# Changing a minibinder against a MarR family regulator, side chain by side chain

The target was a DNA-binding MarR family transcriptional regulator from Microbacterium: MPATRDLPTWLLGNAALRAHRILSDRLADAGARGYEYRILEALSDATPLSQVDIGSRARLDKRDVAVTLTVLDDSGYVVRRPDPADARRNVVELTDAGRARHEELASIVEDVQEHVLAPLDPVDRESFIAALRLLQPLT

The starting design was a 92-residue helical minibinder: GLSRAKRELLDKVDKLVDEFFRKHPELRDKKDKLKKKLRELAERASDDYLNYMFKADVIFDEVGLDDEGGARRELYDRYADILEDYIRRNFQ

This is the structural model for those sequences.
Amino acid sequence: MPATRDLPTWLLGNAALRAHRILSDRLADAGARGYEYRILEALSDATPLSQVDIGSRARLDKRDVAVTLTVLDDSGYVVRRPDPADARRNVVELTDAGRARHEELASIVEDVQEHVLAPLDPVDRESFIAALRLLQPLT
Amino acid sequence: GLSRAKRELLDKVDKLVDEFFRKHPELRDKKDKLKKKLRELAERASDDYLNYMFKADVIFDEVGLDDEGGARRELYDRYADILEDYIRRNFQ
Repeated sequence: MPATRDLPTWLLGNAALRAHRILSDRLADAGARGYEYRILEALSDATPLSQVDIGSRARLDKRDVAVTLTVLDDSGYVVRRPDPADARRNVVELTDAGRARHEELASIVEDVQEHVLAPLDPVDRESFIAALRLLQPLT
Repeated sequence: GLSRAKRELLDKVDKLVDEFFRKHPELRDKKDKLKKKLRELAERASDDYLNYMFKADVIFDEVGLDDEGGARRELYDRYADILEDYIRRNFQ
């Protein structure tokens, strides 16, 4: 019987923790904080968005969105404006600086993927990713 | 009922926060709110173990902790070490 730390569930948990620590550290090295990348990513896919839509797309609760948007607004990466389709509500829009910031952070996130997966040769990496897709929750 | 491991985790969080504000007495007005929120996050760390550092940063921003002289980054790294160690030891 393998030791407890050799169980597949423990291996998965440890690998996930390592990968996320590397990601958070590399984003922090670039001056990003908290959920800035995740919100910039959501806005890069669709802009403008309401705060509710940002939360849904980024899978963040209302408080995390509100605090992070304040940071992004203070940095000049986003602006709020009246919704053209419904002037009674506001939407959030990426600025040109916000688009450039997103591209910078996206490059770091891509580099993290390569770093985390580097121990796997190309064939093993493809098989690993395919296996991970099989392990995703069913809806 | 807190487990022994969780009580030890919260003790480490308390000591970290106390040490931080001993080194940074000019920030002492933020101590009670920061300690409370970091304890609350630590209590739920195993439920959301991939997001705890992003959530810690949200807490730092919410209490207005600036990254002055690298102090915020040092707290971030020390808190991450404490939570990561706890999560690894208590997987499953």

The site on the target was mostly helical. One stretch ran from Trp10 past Leu17, His20 and Arg21 to Ser24, Asp25 and Asp29. A loop then presented Arg33, Gly34 and Tyr35, and another helix offered Arg63, Asp64, Val67 and Val71. The binder met this mix of charged and greasy patches mainly with its third and fourth helices.

All structures and outcomes here were computed, and none was confirmed by experiment. Each variant was made from the best design so far, called the reference, and compared with it.

## R73L

Swapping in R73L gave a far weaker predicted binder. Arg73, on the binder's fourth helix, had formed a salt bridge with target Asp29. Leucine is shorter and uncharged, so it could not replace that pairing, which may be why the variant could not be placed confidently on the target.

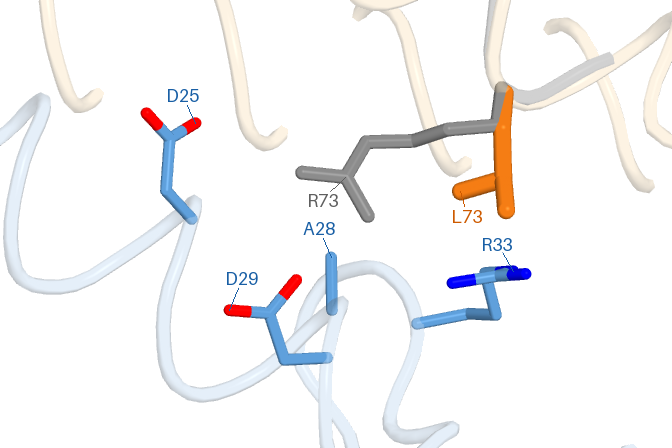
R73L overlaid on the reference pose, with the old side chain gray, the new one orange, and target Asp25, Ala28, Asp29 and Arg33 blue. In every panel, a dashed line is a polar contact in that particular model; the text follows the consensus of the predictions, so the two can differ.

## R73H

Checked in silico, R73H looked like a large downgrade. Histidine is polar, but it is usually neutral and lacks arginine's reach toward target Asp29. The binding mode became uncertain, suggesting that polarity alone was not enough here.

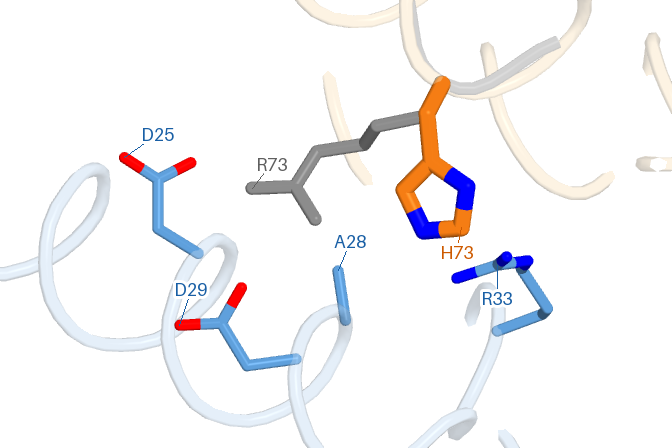
R73H overlaid on the reference pose, near target Asp25, Ala28, Asp29 and Arg33.

## M53Q/K55L

With M53Q/K55L, the modelled association seemed to deteriorate sharply, and no reliable complex emerged. On the binder's third helix, Met53 had only grazed target Ser24, while Lys55 had rested against target Tyr35 and formed a salt bridge with Asp64. Losing the lysine was the more obvious suspect, but neither change was tested alone.

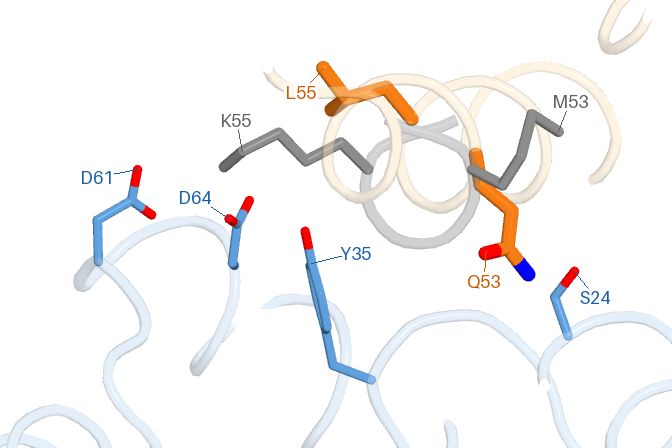
M53Q/K55L with target Ser24, Tyr35, Asp61 and Asp64.

## D77N

Following D77N, the complex was predicted to be about equally stable. Binder Asp77, on the fourth helix, had sat near the like charge of target Asp25, and the neutral asparagine just brushed that residue and Arg21. Any relief from repulsion apparently counted for little, and the change was not kept.

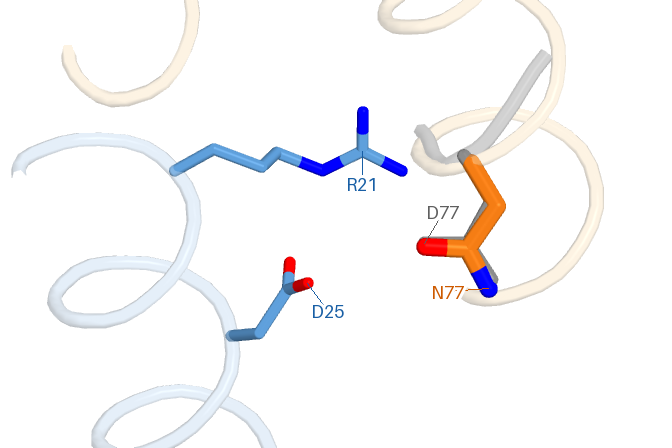
D77N beside target Arg21 and Asp25.

## R73I

The thing to know about R73I is that it greatly weakened the predicted interaction, leaving no trustworthy pose. Isoleucine, like leucine and histidine, removed the long, positive side chain that had reached target Asp29. That shared loss offered a plausible explanation for all three results.

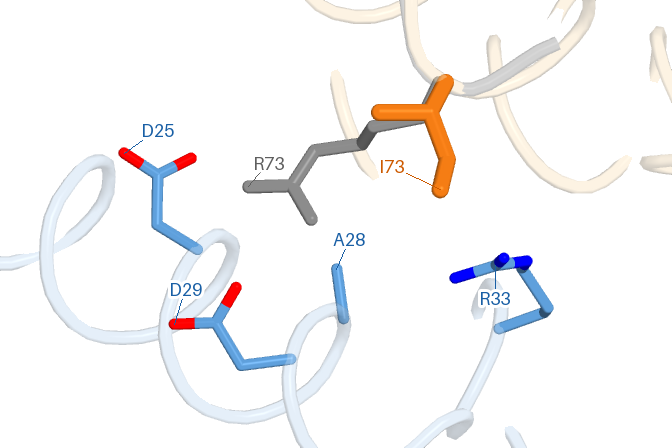
R73I overlaid on the reference pose, near target Asp25, Ala28, Asp29 and Arg33.

## F91W

Swapping in F91W left predicted binding much like that of the reference. Phe91, at the end of the binder's fourth helix, had lain against target Trp10, Gly13 and Asn14. Tryptophan kept the first two contacts, with some repacking elsewhere. The patch seemed to accept a larger ring without rewarding it, so phenylalanine stayed.

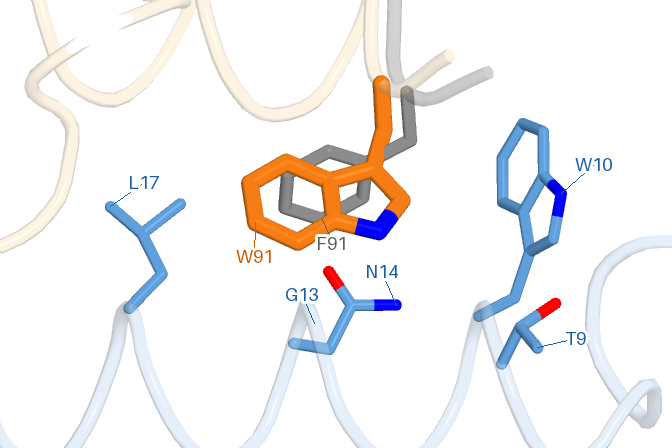
F91W with target Thr9, Trp10, Gly13, Asn14 and Leu17.

## Y76R

Checked in silico, Y76R looked like an upgrade. Tyr76, on the binder's fourth helix, had made a hydrogen bond to target Ser24. Arginine bonded to that serine's backbone and added a salt bridge with target Asp25. A flexible hydrogen bond donor with a positive charge probably suited this acidic stretch better, and the variant became the reference.

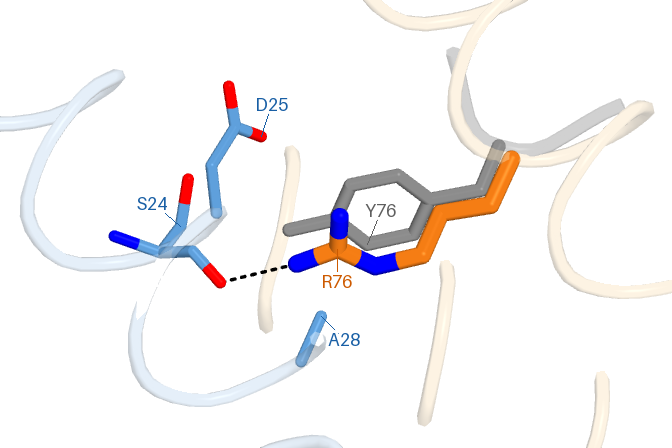
Y76R with target Ser24, Asp25 and Ala28.

## E62K

With E62K, the computed association seemed to deteriorate badly, and the binder's placement became unclear. Glu62, on its third helix, had formed a salt bridge with target Arg63 and leaned on Val67. Lysine reversed the charge, probably turning attraction into repulsion.

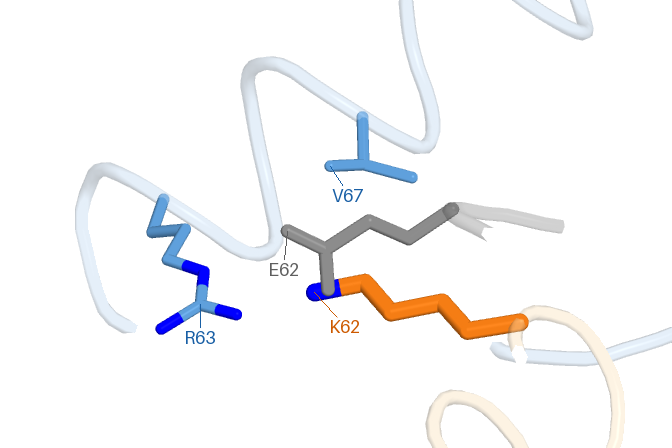
E62K beside target Arg63 and Val67.

## V58F

Following V58F, the predicted complex was far less stable and had no dependable geometry. Val58, on the binder's third helix, had nestled among target Tyr35, Asp64 and Val67. Phenylalanine is also hydrophobic, but its ring was probably too bulky for a space that valine already filled.

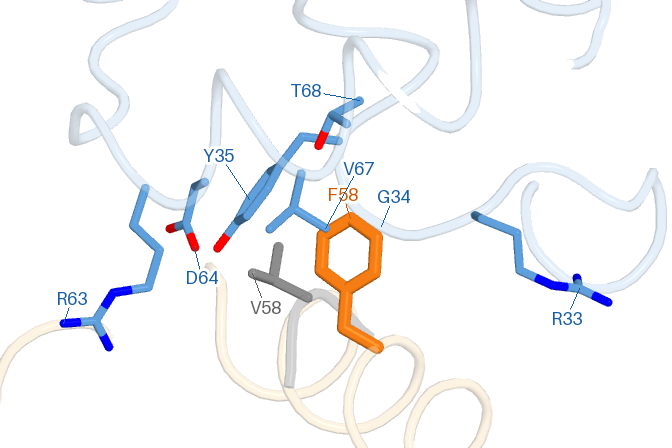
V58F among target residues including Tyr35, Asp64 and Val67.

## R88Q

The main point about R88Q is that it severely weakened the modelled interaction. Arg88, on the binder's fourth helix, had hydrogen bonded to target Asn14 and lain against Leu17. Glutamine can also donate hydrogen bonds, yet no convincing pose was found, hinting that arginine's length or charge mattered.

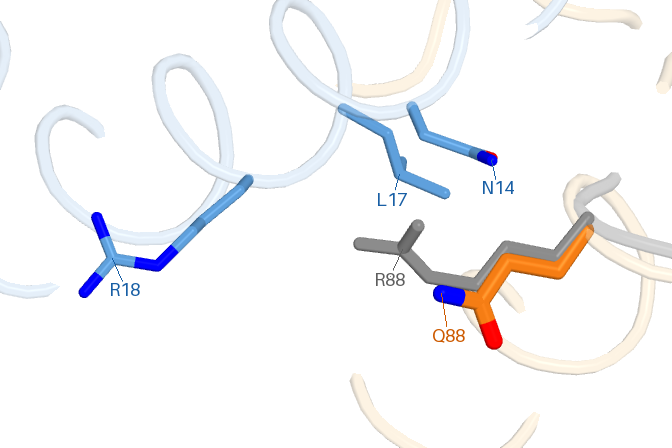
R88Q with target Asn14, Leu17 and Arg18.

## D61A

Swapping in D61A produced a stronger predicted binder. The binder's Asp61, on its third helix, had formed a salt bridge with target Arg33 and contacted Val71, whereas alanine only skimmed target Val67 and Val71. Elsewhere, binder Tyr49 gained packing against target His20 and Arg21 and a hydrogen bond to the latter, while binder Leu50 and Asn51 lost contacts.

A small, helix-friendly methyl group may have suited the neighboring valines better than a carboxylate did, though the wider rearrangement could also have helped. D61A joined Y76R in the reference.

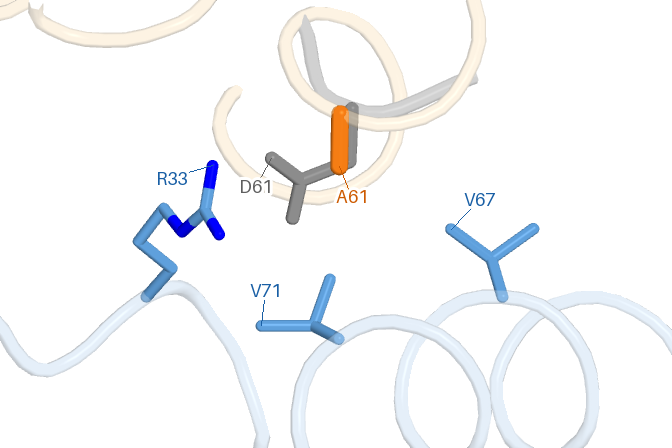
D61A with target Arg33, Val67 and Val71.

## E62F/Q92E

Checked in silico, E62F/Q92E looked like a major downgrade, with no well-defined binding mode. Phenylalanine removed the charge that had paired binder Glu62 with target Arg63. The binder's terminal Gln92 had rested on target Trp10, Gly13 and Asn14 and hydrogen bonded to the Asn14 backbone, and glutamate lacks its donor group. Either change, or both, could have been responsible.

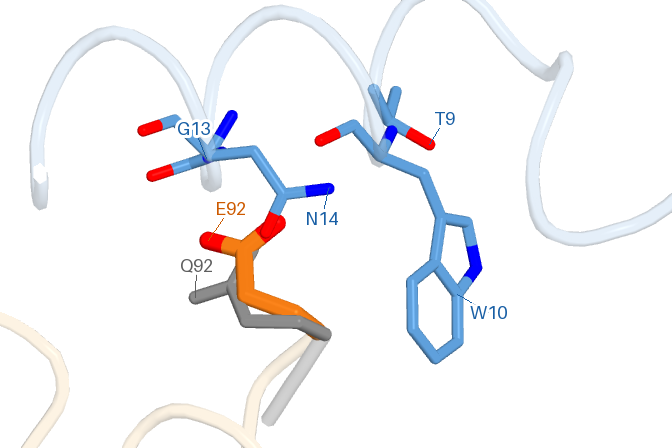
Q92E overlaid on the reference pose, near target Thr9, Trp10, Gly13 and Asn14.

## K15E/D77R

With K15E/D77R, the predicted association seemed to improve. Position 15, on the binder's first helix, had no persistent target contact before or after, and position 77 only brushed target Arg21 in both forms. Binder Arg73 also lost its packing against target Ala28. These contacts did not explain the gain, and neither change could be credited alone. Both were carried into the reference.

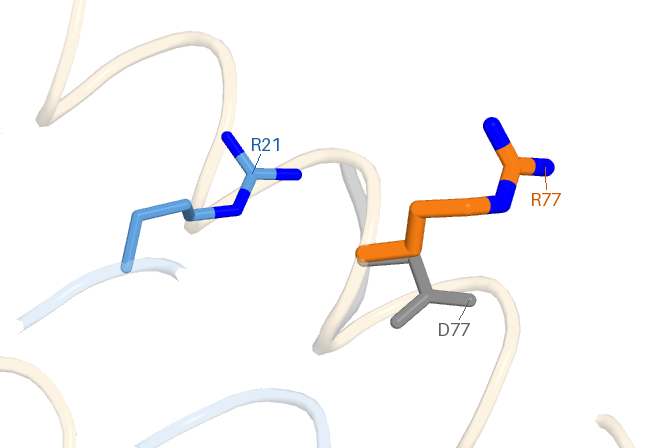
D77R beside target Arg21.

## L34V

Following L34V, the complex was computed to be far less stable. Neither leucine nor valine at this position on the binder's second helix touched the target consistently. However, binder Tyr49 lost its hold on target His20 and Arg21, while binder Leu50 and Phe54 gained packing. The shorter, branched valine may have altered the binder's own fold and shifted the interface indirectly.

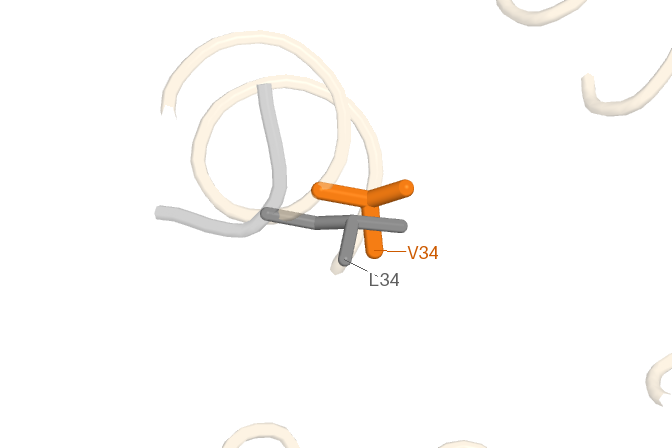
L34V, with no target residue close enough to be drawn.

## R89E

The thing to know about R89E is that it weakened the predicted interaction. Position 89, on the binder's fourth helix, made no lasting target contact with either charge. Binder Tyr49 again let go of target His20 and Arg21 as other packing appeared. The effect was presumably indirect, and the contacts did not reveal its route.

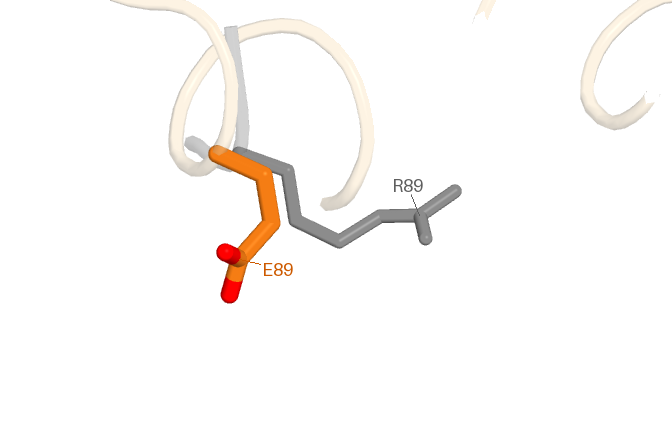
R89E, with no target residue near enough to be shown.

## F60V

Swapping in F60V left a far weaker predicted binder whose position on the target was uncertain. Phe60, on the binder's third helix, had made only glancing contact with target Arg33, hardly enough to explain the drop. Its large ring may instead have supported the binder's own packing.

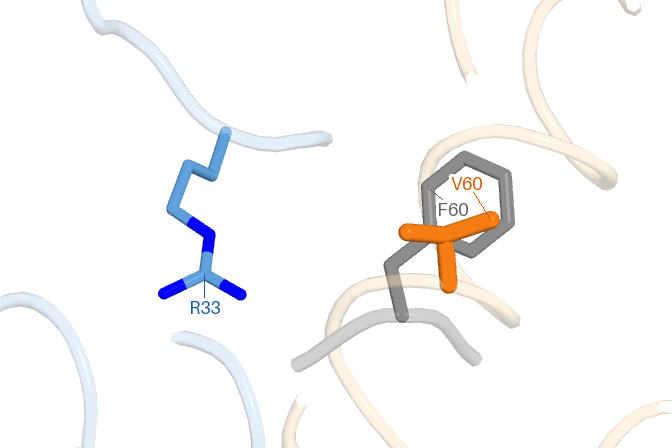
F60V overlaid on the reference pose, near target Arg33.

## The resulting design: K15E/D61A/Y76R/D77R

The best design overall was the K15E/D77R variant, which also carried Y76R and D61A. It was predicted to bind far better than the starting design, with a confidently modelled interface.

Its sequence was: GLSRAKRELLDKVDELVDEFFRKHPELRDKKDKLKKKLRELAERASDDYLNYMFKADVIFAEVGLDDEGGARRELRRRYADILEDYIRRNFQ

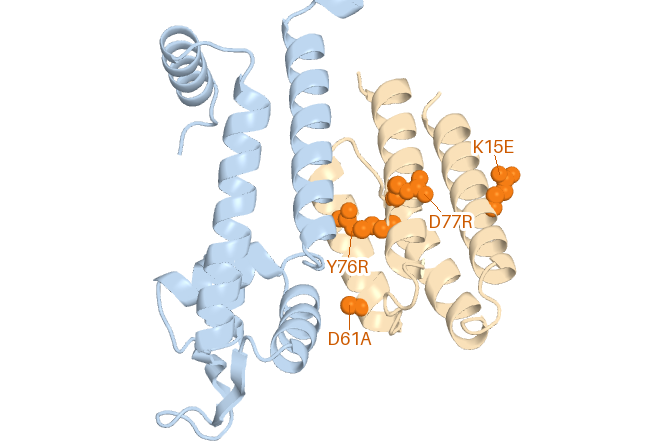
The whole final complex, with the target pale blue, the binder pale orange and the side chains that differ from the start as orange spheres.

## What this target wants from a binder

On the binder's third helix, the predictions favored a hydrophobic center flanked by matched charges. Tyr49, Leu50 and Phe54 covered the target from Leu17 to Tyr35, and compact Val58 fitted against target Tyr35 and Val67. Binder Asp57 bonded to the backbone of target Gly34, positive Lys55 paired with target Asp61 and Asp64, and negative Glu62 paired with target Arg63. At binder position 61, alanine was preferred even at the cost of a salt bridge.

On the fourth helix, they favored arginine at positions 73, 76 and 88. The reasons remained tentative, because the Arg73 and Arg76 salt bridges and the Arg88 hydrogen bond did not feature in the final model. There, Arg76 held target Ser24 and Ala28, while Ile87 and Arg88 rested on target Leu17. The binder's acidic Asp81 and Glu84 paired with target Arg21, and its terminal Gln92 covered the patch around target Trp10.

The predictions argued against a bulky ring at binder position 58, a reversed charge at 62 or 89, and shorter, neutral side chains at 73 or 88. They also favored keeping the larger hydrophobic side chains of binder Leu34 and Phe60, even though these had little or no contact with the target.